User: The target is holo-[acyl-carrier-protein] synthase.

Target sequence: MNIFDIGVDIIEIDRIRKAVDKNNRFLEKIFTDREIEYFNSKNFKAESIAGNFAAKEAISKSIGTGIRVFNFKDIEVLRDEMGKPIVKTYNNLAKMCIDYNVLEIKVSISHSKDYAIANAITIIKD

Starting binder sequence: SKDEIIDKLIEELKERLKPYASPKIIELVAKNVKKDLKTKVPEDPKILKETYEATVESLKSLFSQR

A model of the two together, with the target as the first chain:
Amino acid sequence: MNIFDIGVDIIEIDRIRKAVDKNNRFLEKIFTDREIEYFNSKNFKAESIAGNFAAKEAISKSIGTGIRVFNFKDIEVLRDEMGKPIVKTYNNLAKMCIDYNVLEIKVSISHSKDYAIANAITIIKD
Amino acid sequence: SKDEIIDKLIEELKERLKPYASPKIIELVAKNVKKDLKTKVPEDPKILKETYEATVESLKSLFSQR
């Protein structure tokens, strides 16, 4: 297993709650339609939204940029039937993953009372 | 102080991750976690500890997905 890089992100859940409350367009700007459907299934709980936000940040770091050169929507974080996070990439980010020989991006999401935490690893072939 | 609390937590993190990852990977993770705890979490020992524990659980889960 060849780990290219690891990303970590910690975010205050209340910051996300406030962003959603203040801006009707926040979710549509940051998340794909499928991610919003997932949040809907969780009754738009702030910790679920914050978890996916932290996951996008951690994934972007694990690709080794450290700088946001992609749209947030180019990273999509969904759940499989067992609740495991599944990462999909689109557009220029997907192209970069092919160019870097990315085999897989794995992410894990957890919460404390006030914080969402995500950790991501980008695994390359060879 | 905040830095002293974080330093203790990071040393504990490295020990707790030994069953899950190589020393090289553990050092990389520890550097990233230390940075985020220092810059994003307030100087409150309870909040630091709770956030640290959630981070450890996320890391264990991440390395165990295989």

The structures and binding effects discussed here are computed predictions, not measurements.

How does predicted binding shift, if at all, with the L28A+K40Y variant of this binder?

Reply: It shifts downward, so the starting design remains the baseline. In the binder's second helix, Lys40 forms a salt bridge with target Asp9. Tyrosine gives that up, although it avoids the like charge of target Lys61 and makes a backbone hydrogen bond to target Tyr115. Binder position 28 hardly reaches the target before or after. The lost salt bridge is a plausible cause, but the swaps are not separated.

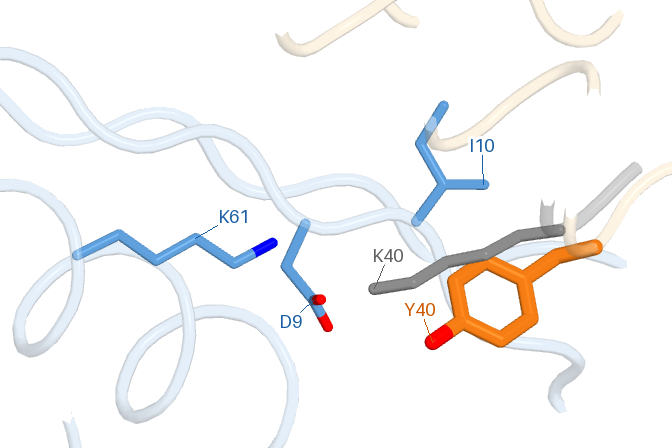
K40Y, with the old side chain in gray, the new one in orange, and target Asp9, Ile10 and Lys61 in blue. In every panel, a dashed line is a polar contact in that particular model; the text follows the consensus of the predictions, so the two can differ.

User: Relative to the baseline, is L28M+P42A predicted to be a tighter or a looser binder?

Reply: Tighter, and it becomes the baseline. The binder's Met28 rests against target Asp5, which leucine only grazes. In the binder's loop, Ala42 replaces proline's packing against target Tyr115 with a backbone hydrogen bond. Methionine has a longer reach, and alanine has the backbone NH that proline lacks, so either could contribute.

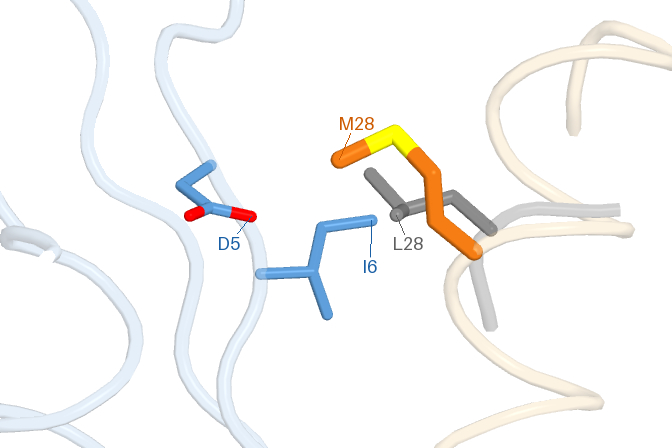
L28M beside target Asp5 and Ile6.

User: Does M28L+T55I retain, exceed or fall short of the baseline's predicted binding?

Reply: It falls short and is set aside. Returning to leucine leaves binder position 28 only skimming target Asp5. In the third helix, Ile55 keeps threonine's contact with target Ile117 and also reaches target Ile10, but binder Thr51 loses its packing there and binder Asp36 its hydrogen bond. The larger side chain may be displacing its neighbors.

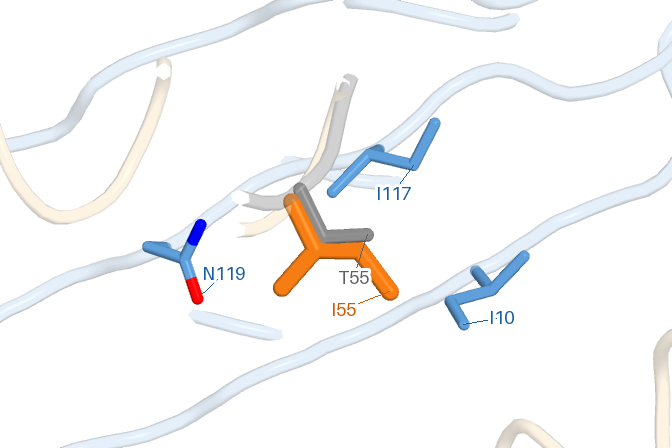
T55I among target Ile10, Ile117 and Asn119.

User: Does D36R+A54L make the association less stable?

Reply: Yes, the modelled association is less stable, so the baseline stands. Binder Arg36 escapes the like charge of target Asp9 only to meet that of Lys61, and its hydrogen bond moves from the backbone of target Ile10 to that of Val8. Binder Leu54 reaches target Ile117 but loses alanine's backbone hydrogen bond to target Ser110. Either trade could be costly.

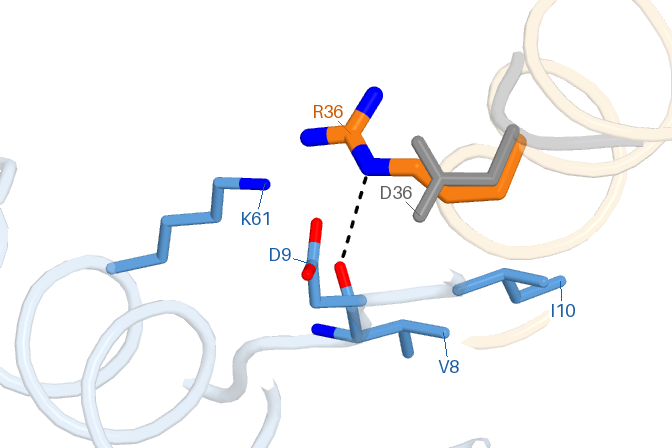
D36R near target Val8, Asp9, Ile10 and Lys61.

User: What happens to affinity when N32Y+F63I is introduced?

Reply: Predicted affinity holds about steady, and neither swap is kept. In the second helix, Tyr32 extends asparagine's contact with target Val8 to Gly7 and Lys61. Binder Ile63 has no lasting contact, where phenylalanine brushes target Ile6, and binder Ser58 loses a hydrogen bond to the backbone of target Ser108. Gains and losses may cancel.

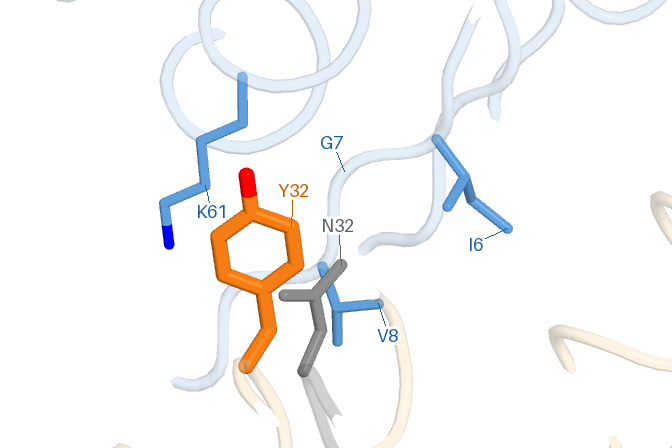
N32Y with target Ile6, Gly7, Val8 and Lys61.

User: Could N32K give the binder a tighter hold?

Reply: Yes, a tighter hold is predicted, making this the baseline. Binder Lys32 still touches target Val8, and adds a salt bridge with Asp5, packing against Ile6 and a hydrogen bond to the Ile6 backbone. Lysine probably suits this spot because its carbon chain can lie over hydrophobic residues while its charged tip finds polar partners. Meanwhile, binder Phe63 settles onto target Ile6, and binder Met28 leaves target Asp5.

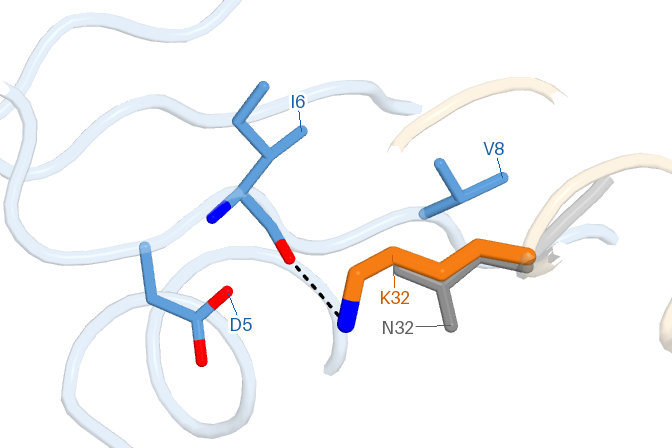
N32K alongside target Asp5, Ile6 and Val8.

User: Which way, if any, does binding shift with L62F+F63L?

Reply: It shifts sharply downward in the prediction, and both swaps are dropped. Near the end of the third helix, Leu62 sits against the target's strands at Lys106, Val107, Ser108, Asn119, Ala120 and Ile121. Phenylalanine touches the same residues, so those contacts don't explain the fall, though its ring may fit less well. Binder Leu63 also gives up the packing against target Ile6.

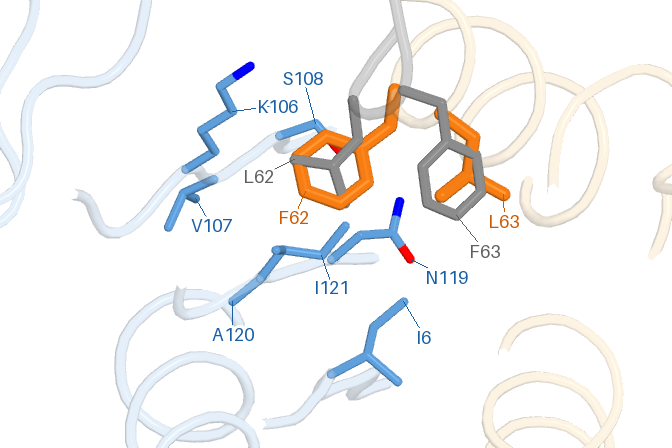
L62F+F63L with target Ile6, Lys106 to Ser108, and Asn119 to Ile121.

User: Is I47A+S58E tighter or looser than the baseline?

Reply: Looser, as computed, so it is not kept. Both swaps lie in the third helix. Ala47 retains little of isoleucine's contact with target Tyr115. Glu58 lies along target Ser108, Ile109 and Ser110, but lacks serine's side-chain hydrogen bonds to target Ser108 and Asn119. Lost hydrophobic cover and lost polar pairing could both matter.

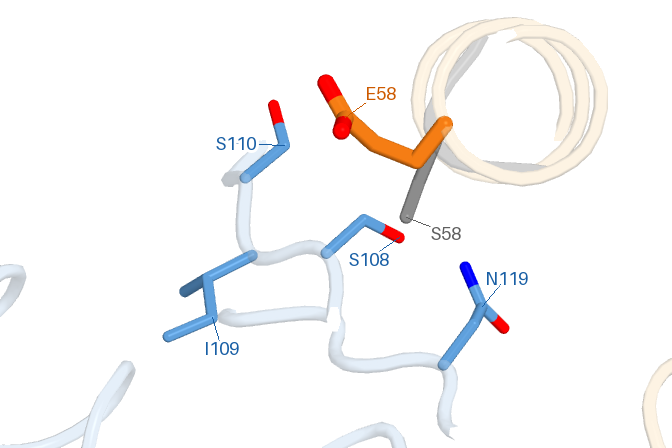
S58E facing target Ser108, Ile109, Ser110 and Asn119.

User: Does L37I+L62H match the baseline's binding, exceed it or fall short?

Reply: It is predicted to fall far short, leaving the baseline unchanged. Binder position 37 only grazes target Ile10 either way. Binder His62 keeps leucine's neighbors and even adds hydrogen bonds to target Ser108 and the Asn119 backbone, while binder Ile25 and Phe63 come off target Ile6. The new bonds may not repay the cost of burying a polar ring.

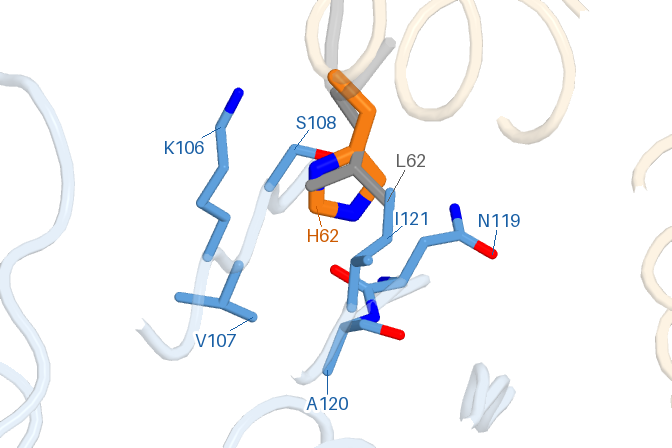
L62H against target Lys106 to Ser108 and Asn119 to Ile121.

User: Is the association any less stable with I47Y+L62V?

Reply: Yes, it is expected to be less stable, and the baseline stays. Binder Tyr47 trades packing against target Tyr115 for a hydrogen bond to Asp114. The binder's shorter Val62 no longer reaches target Ser108 or Ala120. Both swaps remove packing, which an exposed hydrogen bond may not replace.

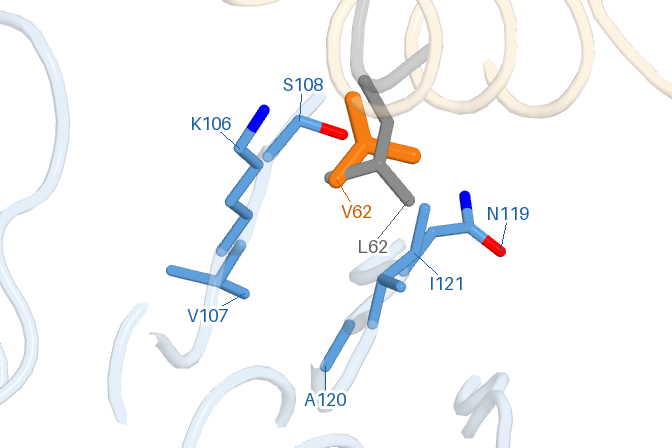
L62V with target Lys106 to Ser108 and Asn119 to Ile121.

User: What does S58I do to affinity?

Reply: Predicted affinity falls steeply, so serine stays. Binder Ile58 touches a broad patch, target Ser108 to Ser110 and Ile117 to Asn119, but loses serine's hydrogen bonds to Ser108 and Asn119. Binder Ala54 also loses its backbone hydrogen bond to target Ser110. This lone swap suggests that a small polar side chain lets the helix sit close and satisfy the target's polar groups.

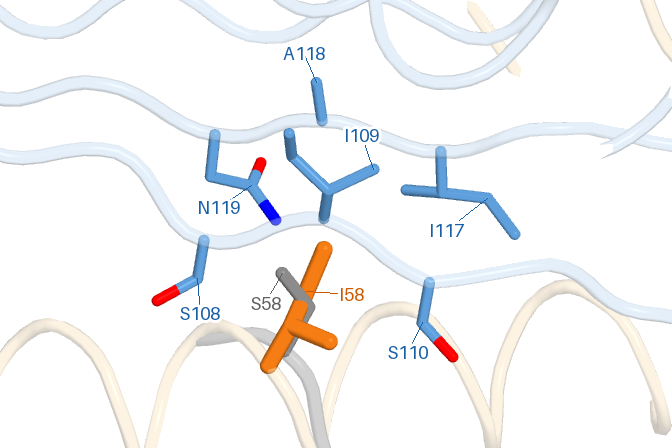
S58I over target Ser108 to Ser110 and Ile117 to Asn119.

User: Could V29F+A42I tighten the binder's hold?

Reply: Yes, the modelled hold is tighter, and this becomes the baseline. In the second helix, Val29 scarcely reaches target Ile6 and Val8, whereas phenylalanine presses against both and against Asn119, plausibly filling a gap. Binder Ile42 keeps the backbone hydrogen bond to target Tyr115. The pair comes out ahead even though binder Lys32 loses its salt bridge to target Asp5 and its hydrogen bond to Ile6.

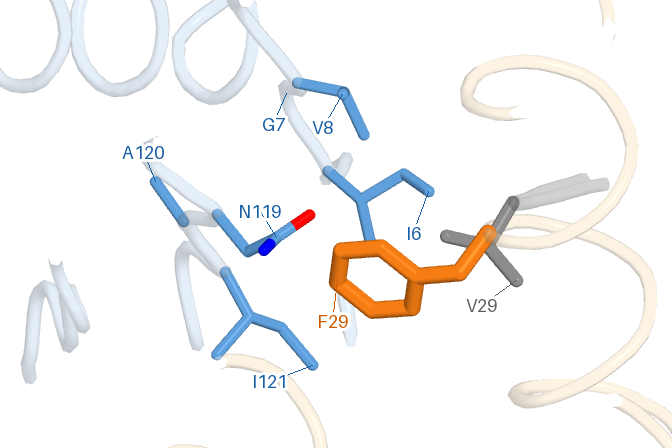
V29F beside target Ile6 to Val8 and Asn119 to Ile121.

User: How does binding move, if at all, with V33I+A54H?

Reply: Predicted binding moves downward, so neither swap carries forward. Binder Ile33 touches target Val8 just as valine does. Binder His54 hydrogen-bonds to target Ser110 and the His111 backbone, but alanine's backbone bond to Ser110 disappears. So do bonds from binder Thr51 to target Ser112 and from binder Ser58 to the target's Ser108 backbone. Added bulk may disturb this closely seated stretch.

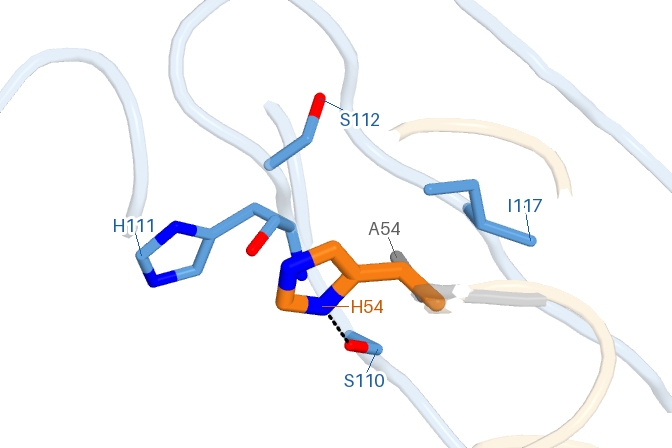
A54H near target Ser110, His111, Ser112 and Ile117.

User: Compared with the baseline, does I25M+L62H bind more tightly or more loosely?

Reply: Much more loosely, by prediction, and it is discarded. Binder Met25 keeps the contact with target Ile3, and His62 meets the same target residues as leucine. Elsewhere, the binder's Val41 and Ile42 lose their contacts with target Tyr115. Local contacts explain little, but both histidine variants fare badly, which casts suspicion on a polar ring at 62.

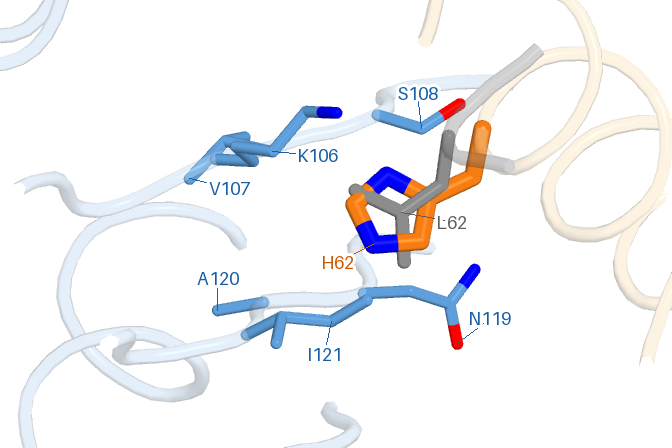
L62H among target Lys106 to Ser108 and Asn119 to Ile121.

User: Does E50L+L62F retain, surpass or fall below the baseline's binding?

Reply: Its computed binding falls far below, so the baseline holds. In the third helix, Leu50 removes a like-charge pairing with target Asp114 but makes little contact. Binder Phe62 keeps leucine's partners, yet binder Ser58 loses its backbone hydrogen bond to target Ser108, and the loop again releases target Tyr115. The ring may alter how the binder sits, though neither Phe62 variant isolates it.

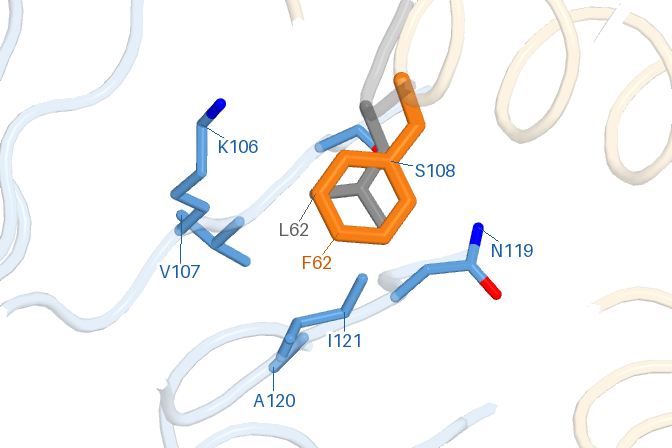
L62F against target Lys106 to Ser108 and Asn119 to Ile121.

User: Does F29M+V41W destabilize the association?

Reply: Yes, the predicted association is far less stable, and the swaps are dropped. Binder Met29 keeps target Ile6 but loses Val8 and Asn119. In the loop, Trp41 finds no lasting contact, where valine rests on target Tyr115. Binder Asp36 and Leu37 also stop packing against target Ile10. Salt bridges gained with target Asp5 and Lys61 apparently cannot compensate.

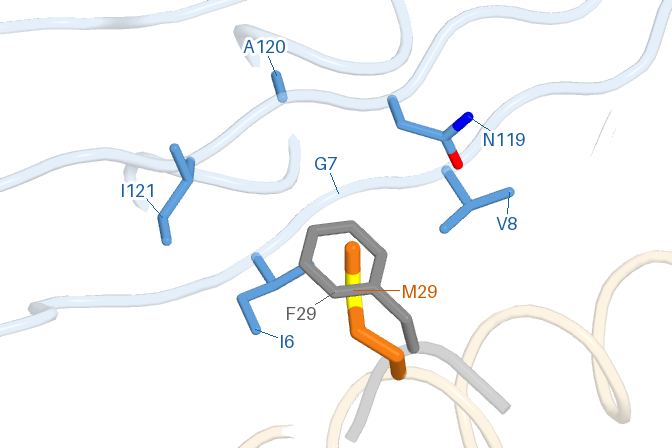
F29M with target Ile6 to Val8 and Asn119 to Ile121.

User: What becomes of affinity with R66N?

Reply: Computed affinity stays about level, and the baseline keeps arginine. At the binder's C-terminus, Arg66 only brushes target Lys84, Glu104 and Lys106. Asparagine gains a backbone hydrogen bond to Lys84, which may be worth little at an exposed chain end.

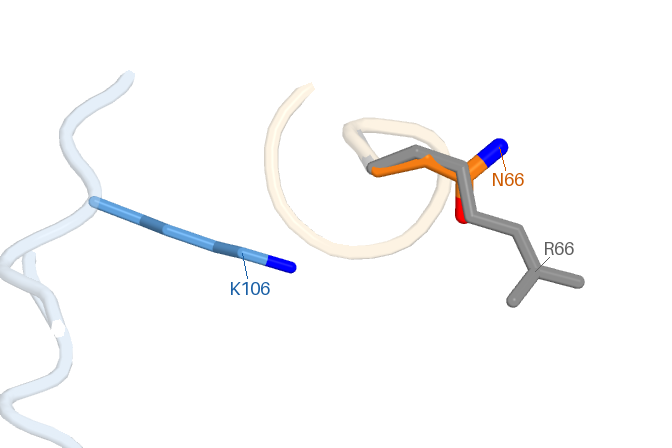
R66N near target Lys106.

User: Could T55A+L59A give a tighter hold on the target?

Reply: No, a much looser hold is predicted, so neither is adopted. In the third helix, Thr55 rests on target Ile117 and Leu59 on target Asn119, and the alanines hardly reach either. Trimming both probably leaves the middle of the interface underfilled, though their separate shares are unknown.

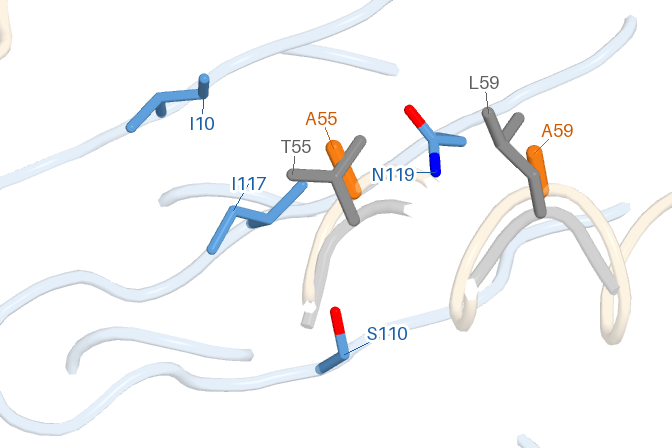
T55A+L59A facing target Ile10, Ser110, Ile117 and Asn119.

User: How does binding shift, if at all, with F29M alone?

Reply: It shifts far downward in the prediction, and phenylalanine stays. Binder Met29 again touches target Ile6 while losing Val8 and Asn119. This swap is therefore enough for a large predicted loss without V41W. It supports the idea that the broad ring fills a space that a slimmer, flexible chain cannot.

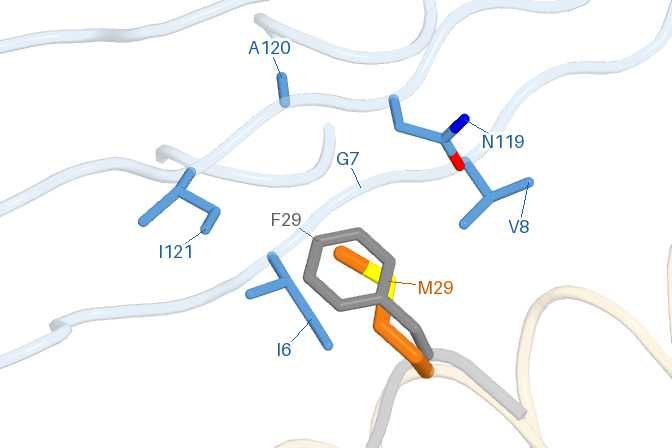
F29M beside target Ile6 to Val8 and Asn119 to Ile121.

User: Which design is best overall?

Reply: The one carrying L28M+V29F+N32K+P42I, which is predicted to bind far better than the start and has a confidently modelled interface.

Its sequence: SKDEIIDKLIEELKERLKPYASPKIIEMFAKKVKKDLKTKVIEDPKILKETYEATVESLKSLFSQR

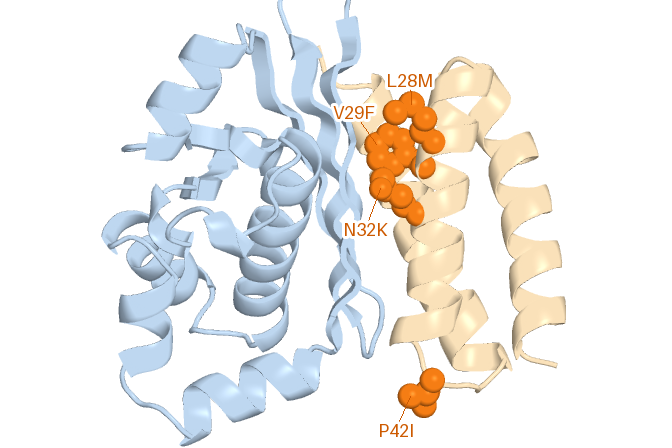
The whole final complex, with the target in pale blue, the binder in pale orange and side chains that differ from the start as orange spheres.

User: What does this target want from a binder?

Reply: The predictions favor two helices fitted closely against the target's strands. On the binder's second helix, they favor phenylalanine at 29, spanning target Ile6, Val8 and Asn119, and lysine at 32, lying over Ile6 and Val8. That lysine helps as a lone swap, although its salt bridge is absent from the final complex. Binder Met28 and the Lys40 salt bridge to target Asp9 have support only from paired swaps.

On the third helix, the clearest preference is a small hydrogen-bonding serine at 58, facing target Ser108 and Asn119. Paired swaps also point to a small residue at 54, more than alanine across 55 and 59, and leucine at 62, where every variant with phenylalanine, histidine or valine fares worse. Around target Tyr115, the favored design keeps hydrophobic packing from binder Val41 and Ile47, with a backbone hydrogen bond from position 42.

The predictions argue against adding bulk where the third helix sits close, thinning the side chains that carry the packing, and giving up that fit for an extra hydrogen bond or salt bridge.